Study Guide: A Two-Helix Minibinder Against a DUF6950 Domain Protein

A lone arginine, set among loops rich in leucine, phenylalanine, glycine and proline, is the landmark of this binding site. It belongs to a DUF6950 domain-containing protein from Comamonadaceae; the sequence shown may be one domain of it. The binder is a 68-residue minibinder.

Target sequence: MPARLPDWELRLAGLIAQRLPVPFSWGDNDCVLFAADCVAALHGGDPAGAWRGQWHDESTAIRALARQGGLQAAVQAHAAAMGWPEVPPLFAQRGDLVLHRRDGADALAVCTGPALAAPSEGGLLFFGLDHGVVAWRV
Starting binder: MTIEEQLRFLMEAFAEQKKMFRRVLKKNPHLSREERREMTREFRKKMRADMKALLELLAAMARERAKQ

Predicted starting complex, target first:
């Protein structure tokens, strides 16, 4: 597993702070692409770049993820290819990815430390680890 | 969904994680004393890292506000 950049803490905190007011948008600032942006802040380059350009609205996102077996399967396959080991969600650390499942809907979130973050209509939303299904050390 | 409400949630998240950890220990009564001790050590380490993460995020938020 490749090491994070020496200044990854500052880069991640800066990105989160900049995204606080930015609303959700499919294909730009959705839960998957926000996660990809956070991974890029941690490592440089774009290790989750394959996730970009796959959809532009809700219906195309649903179809793209369904072709990959759903969000969990898609992230699992990419994590395996990248060497990102699974960790229990309660032990997720800052920068780790967490699959969150609530009301039958899956979402990818980024651990900010004590909470998870993902885009919402009103900007970046923070929420607890209690509905986490699986997390990956990235 | 205000920024203030989100920040309050972040500040209170530590208590919720402690409750979740206690439930994990309760649901696994067959863990050895040494296994429970090791898990508690790792959880405390995670909690300290979370506090550092929160403080650094608050600093970044202050810097971002100062630009605007």
């Amino acid at each position: 597993m490749p090491a994070r950049l020496p200044d990854w803490e500052l880069r991640l905190a800066g990105l989160i702070a900049q995204r606080l007011p930015v609303p959700f948008s499919w294909g730009d600032n959705d839960c998957v692409l926000f996660a990809a942006d956070c991974v890029a802040a941690l490592h440089g380059g774009d290790p989750a770049g394959a996730w970009r350009g796959q959809w532009h609205d809700e219906s195309t996102a649903i179809r793209a993820l369904a072709r990959q077996g759903g969000l969990q399967a898609a992230v699992q396959a990419h994590a395996a290819a990248m060497g990102w080991p699974e960790v229990p969600p309660l032990f997720a650390q800052r920068g780790d990815l967490v699959l969150h499942r609530r009301d039958g809907a899956d979402a990818l979130a980024v651990c900010t430390g004590p909470a998870l973050a993902a885009p919402s209509e009103g900007g970046l939303l923070f929420f607890g680890l209690d509905h986490g299904v699986v997390a990956w050390r990235v | 969904m205000t920024i203030e409400e989100q920040l309050r949630f972040l500040m209170e998240a530590f208590a919720e994680q402690k409750k979740m950890f206690r439930r994990v220990l309760k649901k696994n009564p067959h863990l050895s004393r040494e296994e429970r001790r090791e898990m508690t050590r790792e959880f405390r380490k995670k909690m300290r890292a979370d506090m550092k993460a929160l403080l650094e995020l608050l600093a970044a938020m202050a810097r971002e506000r100062a630009k605007q």

The arginine is the target's R94. In the starting model, E56 on the binder's helix 2 forms a salt bridge with it, and A53 packs against it. Nearby, the binder's F21, F43 and K46 cover the target's L90 and F91, while D50 lies on G113 and P114. Helix 1 runs past P114, L129 and the strand residues F126 and F127. Further along helix 2, L57, A60, M61 and E64 meet the target's helices.

Every structure here, and every verdict on binding, is a computer's prediction and not a laboratory measurement. Each variant below is compared with the current lead, which at first is the starting binder.

1. Does Q17R make the binder–target association less stable? Yes, the association is predicted to become less stable, so the current lead stays. Residue 17 is on helix 1, where glutamine packs on L90 and L129 and its side chain hydrogen-bonds to the backbone of P114. Arginine keeps that packing, adds P114, and bonds to the backbone of G113 instead. Elsewhere, the binder's F21 loses F91. That loss may matter, but the contacts give no clear reason for the result.

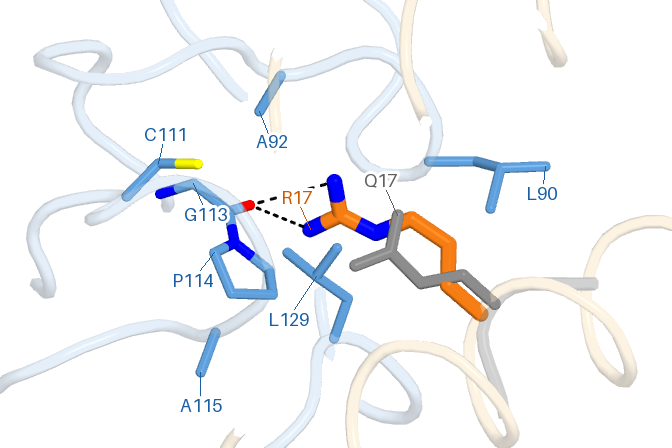
Close-up of Q17R, with the old side chain in gray, the new one in orange, and target residues including L90, G113, P114 and L129 in blue. Here and below, any dashes link polar atoms that lie close in one sampled model; some don't hold up in repeat predictions, and the text doesn't count them.

2. Before I put F43L/L54F/E56F on the order sheet, tell me: does it hurt binding to the target? Yes, predicted binding suffers badly, and the lead is unchanged. All three positions are on helix 2. F43 covers L90 and F91, but leucine only grazes F91. F54 finds no lasting contact. F56 gives up the salt bridge with R94 and packs on the target's E9 and L10. A likely factor is that phenylalanine has no charge to offer R94, though the three substitutions can't be separated.

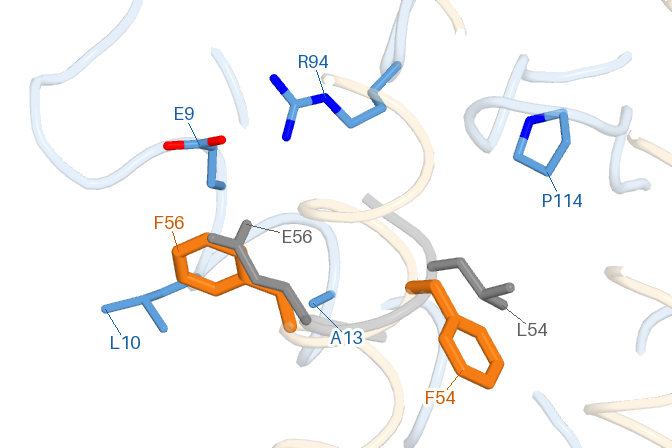
Close-up of E56F and L54F, with target residues E9, L10, A13, R94 and P114.

3. Is this binder improved by A53R/E56Q/R63V? It appears not; predicted binding is far worse, and the current lead holds. On helix 2, R53 still packs on R94 but now sets one positive charge near another. Q56 loses the salt bridge and makes no steady contact, and V63 loses a slight touch on the target's L10. The binder's L57 and A60 also lose their packing. The shift in charge around R94 probably contributes, but no single substitution can be blamed.

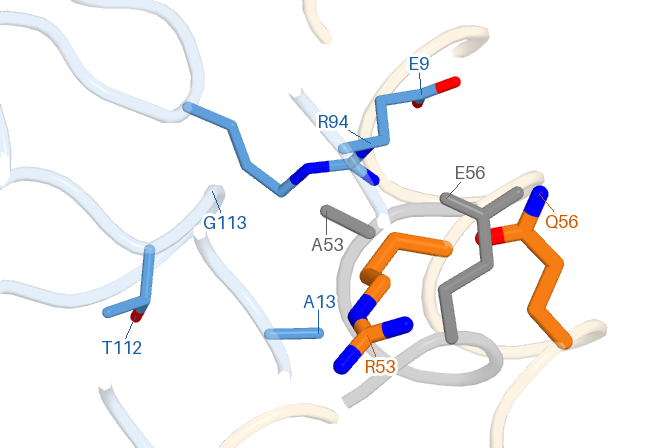
Close-up of A53R and E56Q, with target residues E9, A13, R94, T112 and G113.

4. Does L10K/D50K/A53I reduce the binder's affinity for the target? Yes, the model expects a large reduction, so nothing is carried forward. In the lead, the binder's L10 on helix 1 lightly touches P114, A115 and F126, while on helix 2 D50 packs on G113 and P114 and A53 on R94. The variant's placement is too uncertain for its new contacts to be read. Two added lysines change the charge of the surface considerably, which may be part of the trouble.

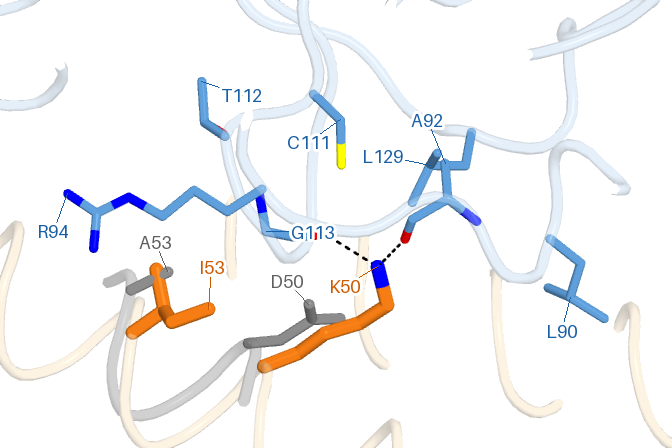
Close-up of D50K and A53I, with target residues including L90, R94, T112, G113 and L129.

5. Would F43P/E56F/L57F be a gain or a loss for binding to the target? A loss, and a large one by prediction; the lead remains. These helix 2 residues cover L90 and F91 (F43), pair with R94 (E56), and pack on I16 and F126 (L57). The model can't place the variant reliably, so what replaces those contacts is unknown. Proline tends to disrupt helices, which is one plausible cause among the three substitutions.

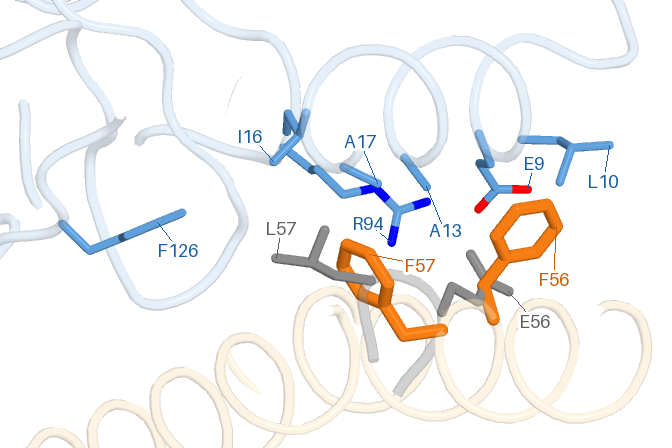
Close-up of L57F and E56F, with target residues including E9, I16, A17, R94 and F126.

6. What happens to binding if we go with D50Y? It is predicted to get much weaker, and the current lead stays. This single substitution is informative. D50, on helix 2, packs on G113 and P114, and with tyrosine there the model no longer settles on a trustworthy arrangement. Tyrosine is far bulkier than aspartate and carries no negative charge, so poor fit, lost charge or both may be responsible.

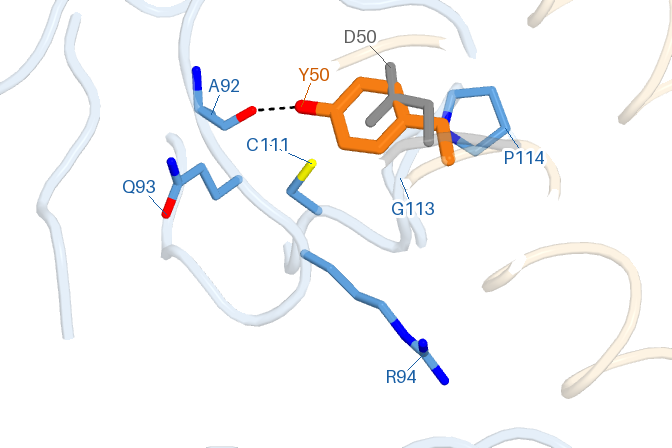
Close-up of D50Y, with target residues including Q93, R94, G113 and P114.

7. Does M39F/E42A make the binder–target association less stable? No, the association is predicted to become more stable, and this variant is the new lead. Both residues lie on helix 2 near F91, touching it only lightly before and after. On helix 1, Q17 even loses its hydrogen bond to the backbone of P114. The contacts therefore explain little. Perhaps an aromatic ring and an uncharged neighbor suit F91 better, but the two substitutions arrive together and share any credit.

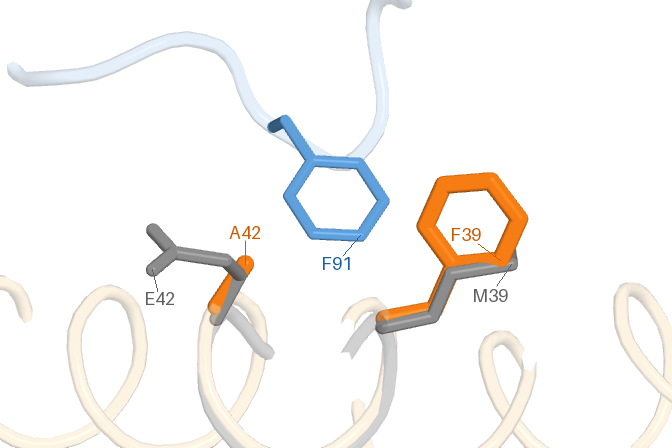
Close-up of E42A and M39F, with target residue F91.

8. Before I put M1S/A42P/D50E on the order sheet, tell me: does it hurt binding to the target? Yes, binding is predicted to suffer badly, so the lead keeps A42 and its other residues. Position 1, in the loop before helix 1, touches nothing steadily either way. E50 still packs on G113 and P114. P42 loses the light touch on F91, and on helix 1 F14, Q17 and M20 each lose packing. Proline's poor fit within a helix is a reasonable suspect, not a proven one.

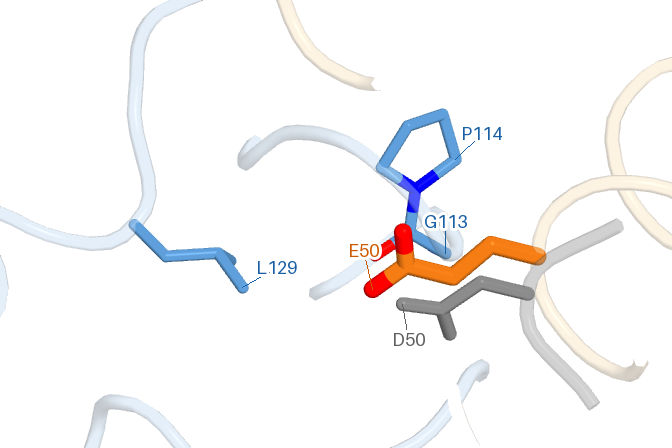
Close-up of D50E, with target residues G113, P114 and L129.

9. Is this binder improved by F14A/Q17R/E64Q? It appears not; predicted binding is far worse, and the current lead stands. On helix 1, A14 only brushes P114, where phenylalanine packed. R17 packs on L90 and L129, and its side chain bonds to the backbone of A92 and G113. On helix 2, Q64 keeps the contacts of E64 with the target's A17 and Q18. F21 loses F91, and K46 loses a bond to the backbone of G113. These mixed changes don't account for so large a drop.

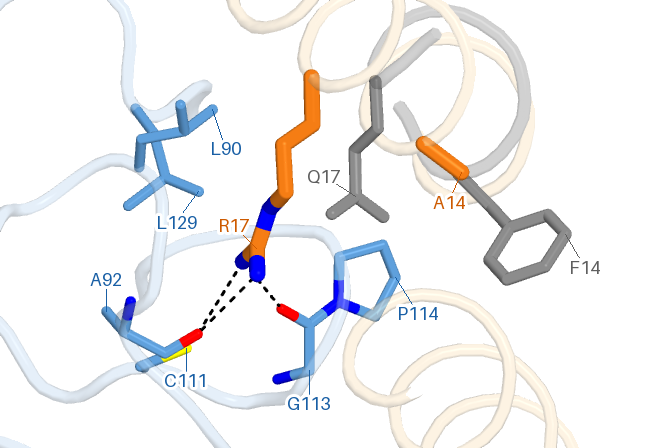
Close-up of Q17R and F14A, with target residues including L90, A92, G113, P114 and L129.

10. Does K52W/E56N/A60G reduce the binder's affinity for the target? Yes, a large reduction is predicted, and the lead is retained. On helix 2, K52 sits near R94 with the same charge, E56 pairs with R94, and A60 packs on the target's A13. No dependable placement emerges for the new side chains. Asparagine is neutral and shorter than glutamate, so losing the partner for R94 may hurt, but the other two substitutions could matter as well.

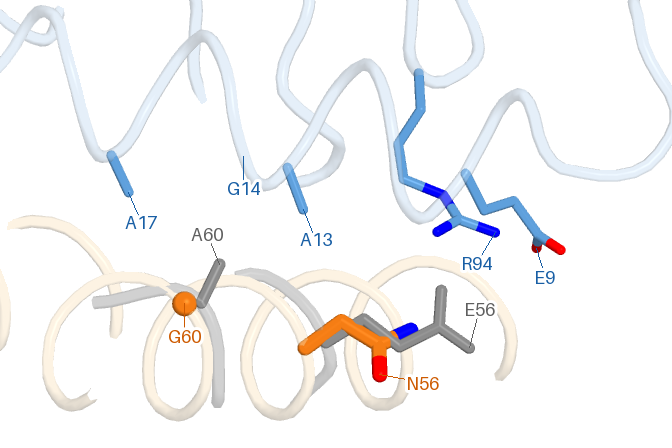
Close-up of E56N and A60G, with target residues E9, A13, G14, A17 and R94.

11. Would F14Y/K46L/D50E be a gain or a loss for binding to the target? A loss, predicted to be large; the current lead is kept. Before the change, F14 on helix 1 packs on P114. On helix 2, K46 packs on F91 and hydrogen-bonds to the backbone of A92 and G113, while D50 packs on G113 and P114. The new arrangement can't be read with confidence. Leucine can't make the hydrogen bonds lysine makes through its side chain, which may contribute.

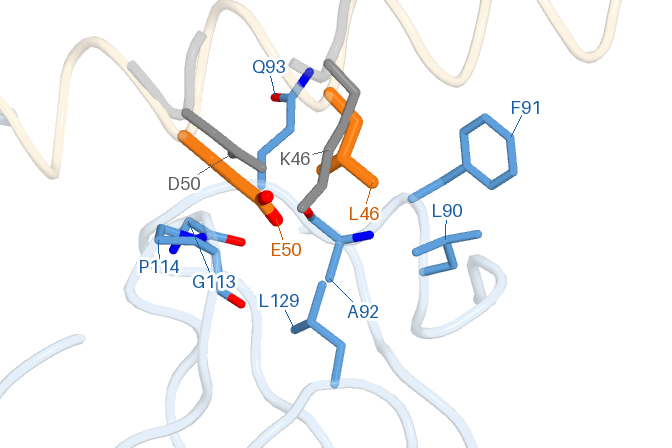
Close-up of K46L and D50E, with the variant laid onto the earlier design's pose and target residues including F91, A92, G113 and P114.

12. What happens to binding if we go with F9Q? It is predicted to improve, and the variant becomes the current lead. On helix 1, F9 packs on F126 and F127. Glutamine keeps F126 and adds a side-chain hydrogen bond to its backbone. M1 also gains a backbone-to-backbone bond with G122 and packs on G122 and L125, although A13, Q17 and F21 of the binder each lose a contact. A polar side chain probably suits the strand's backbone here better than a purely greasy one.

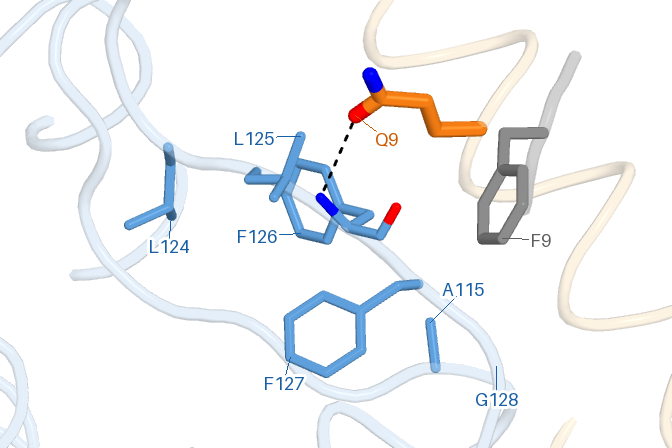
Close-up of F9Q, with target residues including L124, L125, F126 and F127.

13. Does F14A make the binder–target association less stable? No, predicted stability is about the same, so the current lead is left as it is. Residue 14 on helix 1 packs on P114 with either side chain, and the binder's A13 gains F127. The large ring apparently adds little that a small methyl group can't supply in this setting.

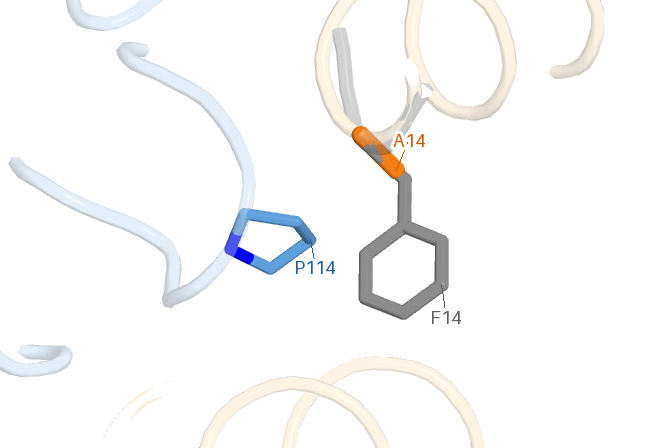
Close-up of F14A, with target residue P114.

14. Before I put M20F/D50P/A53L on the order sheet, tell me: does it hurt binding to the target? Yes, the model expects binding to suffer badly, and the lead does not change. F20, on helix 1, keeps L90 but loses L129 and D130. On helix 2, P50 leaves G113 and P114 for R94, while L53 leaves R94 for I16. F43 loses both L90 and F91. Proline may be disturbing helix 2, but the three substitutions remain entangled.

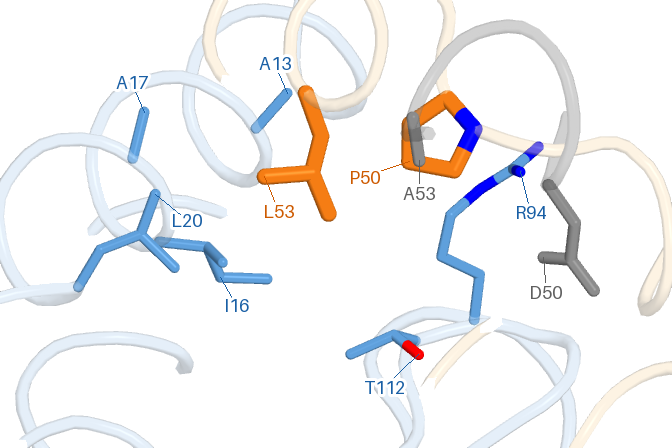
Close-up of A53L and D50P, with the old binder laid onto the new pose and target residues including A13, I16, R94 and T112.

15. Is this binder improved by F14A/E16S/Q17R? It appears so: binding is predicted to be better, and this variant takes over as the current lead. All three residues are on helix 1. S16 packs on G128 and bonds to the backbone of L129, where glutamate barely met D130. R17 reaches the backbone of L90, A92 and G113 and packs on L129. A14 only brushes P114, and F43 loses L90 and F91. The added hydrogen bonds are the likely benefit. F14A alone was neutral in this same lead, but E16S and Q17R can't be told apart.

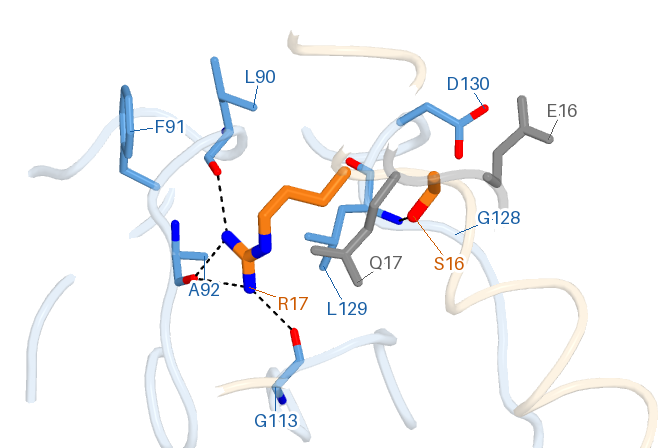
Close-up of Q17R and E16S, with target residues including L90, A92, G113, G128 and L129.

16. Does Q6M/A42I/K52E reduce the binder's affinity for the target? Yes, the predicted reduction is large, and the lead stays put. On helix 1, Q6 packs on the target's L20 and F126 and bonds to the backbone of L20 and L124. Methionine keeps the packing but, lacking a polar side chain, loses both bonds. On helix 2, I42 still packs on F91 and E52 only skims R94. M1 also loses its backbone bond with G122. The lost hydrogen bonds may explain part of this, but the substitutions came as a set.

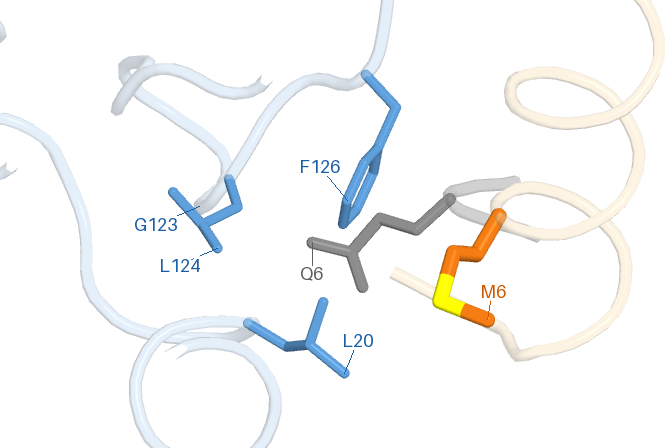
Close-up of Q6M, with target residues L20, G123, L124 and F126.

17. Would Q6H be a gain or a loss for binding to the target? Neither one; predicted binding is about the same, and the current lead is not replaced. On helix 1, histidine still packs on the target's L20 and F126 and bonds to the backbone of L124, though not to that of L20. Small gains and losses elsewhere seem to offset each other. Histidine is polar too, which may be why it can stand in for glutamine.

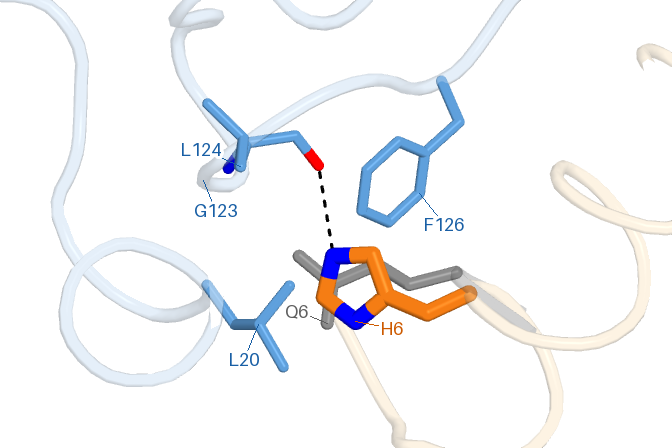
Close-up of Q6H, with target residues L20, G123, L124 and F126.

18. What happens to binding if we go with R17K/E56Q? It is predicted to get weaker, and the lead is unchanged. K17, on helix 1, keeps L129 and the bond to the backbone of G113 but loses those to L90 and A92. On helix 2, Q56 holds R94 by a hydrogen bond in place of the salt bridge. S16 loses its contacts with G128 and L129. Lysine's smaller polar end and glutamine's missing charge both fit the result, and their shares are unknown.

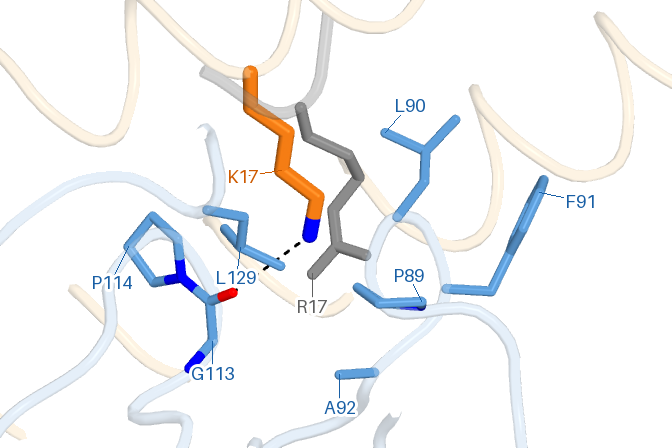
Close-up of R17K, with target residues including L90, A92, G113, P114 and L129.

19. Does L54M make the binder–target association less stable? Yes, the association is predicted to become much less stable, so the current lead is kept. On helix 2, L54 barely reaches P114, whereas methionine packs on it. The only listed loss is the hydrogen bond between K46 and Q93. That seems too little to explain so large an effect, and the cause stays open.

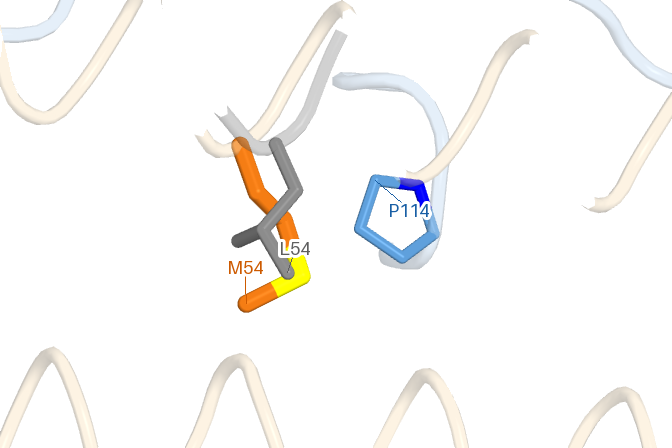
Close-up of L54M, with target residue P114.

The best design overall is the variant from question 15, which carries F9Q, F14A, E16S, Q17R, M39F and E42A. It is predicted to bind far better than the starting binder, with a confidently modelled interface.

Final binder: MTIEEQLRQLMEAAASRKKMFRRVLKKNPHLSREERREFTRAFRKKMRADMKALLELLAAMARERAKQ

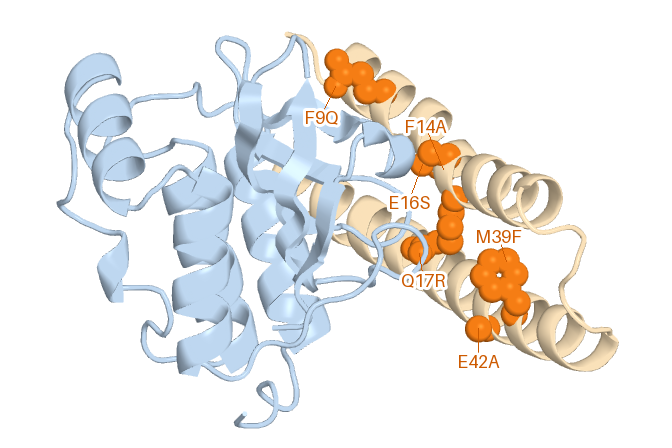
The whole final complex, with the target in pale blue, the binder in pale orange, and the side chains that differ from the start as orange spheres.

What does this target want from a binder? Along helix 1, the predictions favor polar side chains that reach the target's backbone. Glutamine at 9 is the clearest case, since it was tested alone. Position 6 accepts glutamine or histidine, while methionine appeared only in a losing set. Serine at 16 and arginine at 17 work together in the final design, but arginine at 17 did worse alone in the starting binder, so its value seems to depend on its surroundings. At 14, alanine is enough.

Along helix 2, the predictions favor glutamate at 56 to answer R94; phenylalanine, asparagine and glutamine there all came in weaker variants, though never alone. Small A53 beside R94 and K46 near F91 and Q93 also look worth keeping, with the same doubt. Aspartate at 50, against G113 and P114, has firmer support, because tyrosine alone was very damaging. Leucine at 54 should stay too, even though its contacts don't show why. Phenylalanine at 39 and alanine at 42 suit the area around F91 as a pair. Further along, L57, A60 and M61 offer modest greasy contacts to the target's I16, A13, A17 and L20.

What should be avoided? The predictions speak against bulk at 50 and, less certainly, against extra positive charge near R94 and proline within helix 2, which appeared only in strongly losing sets.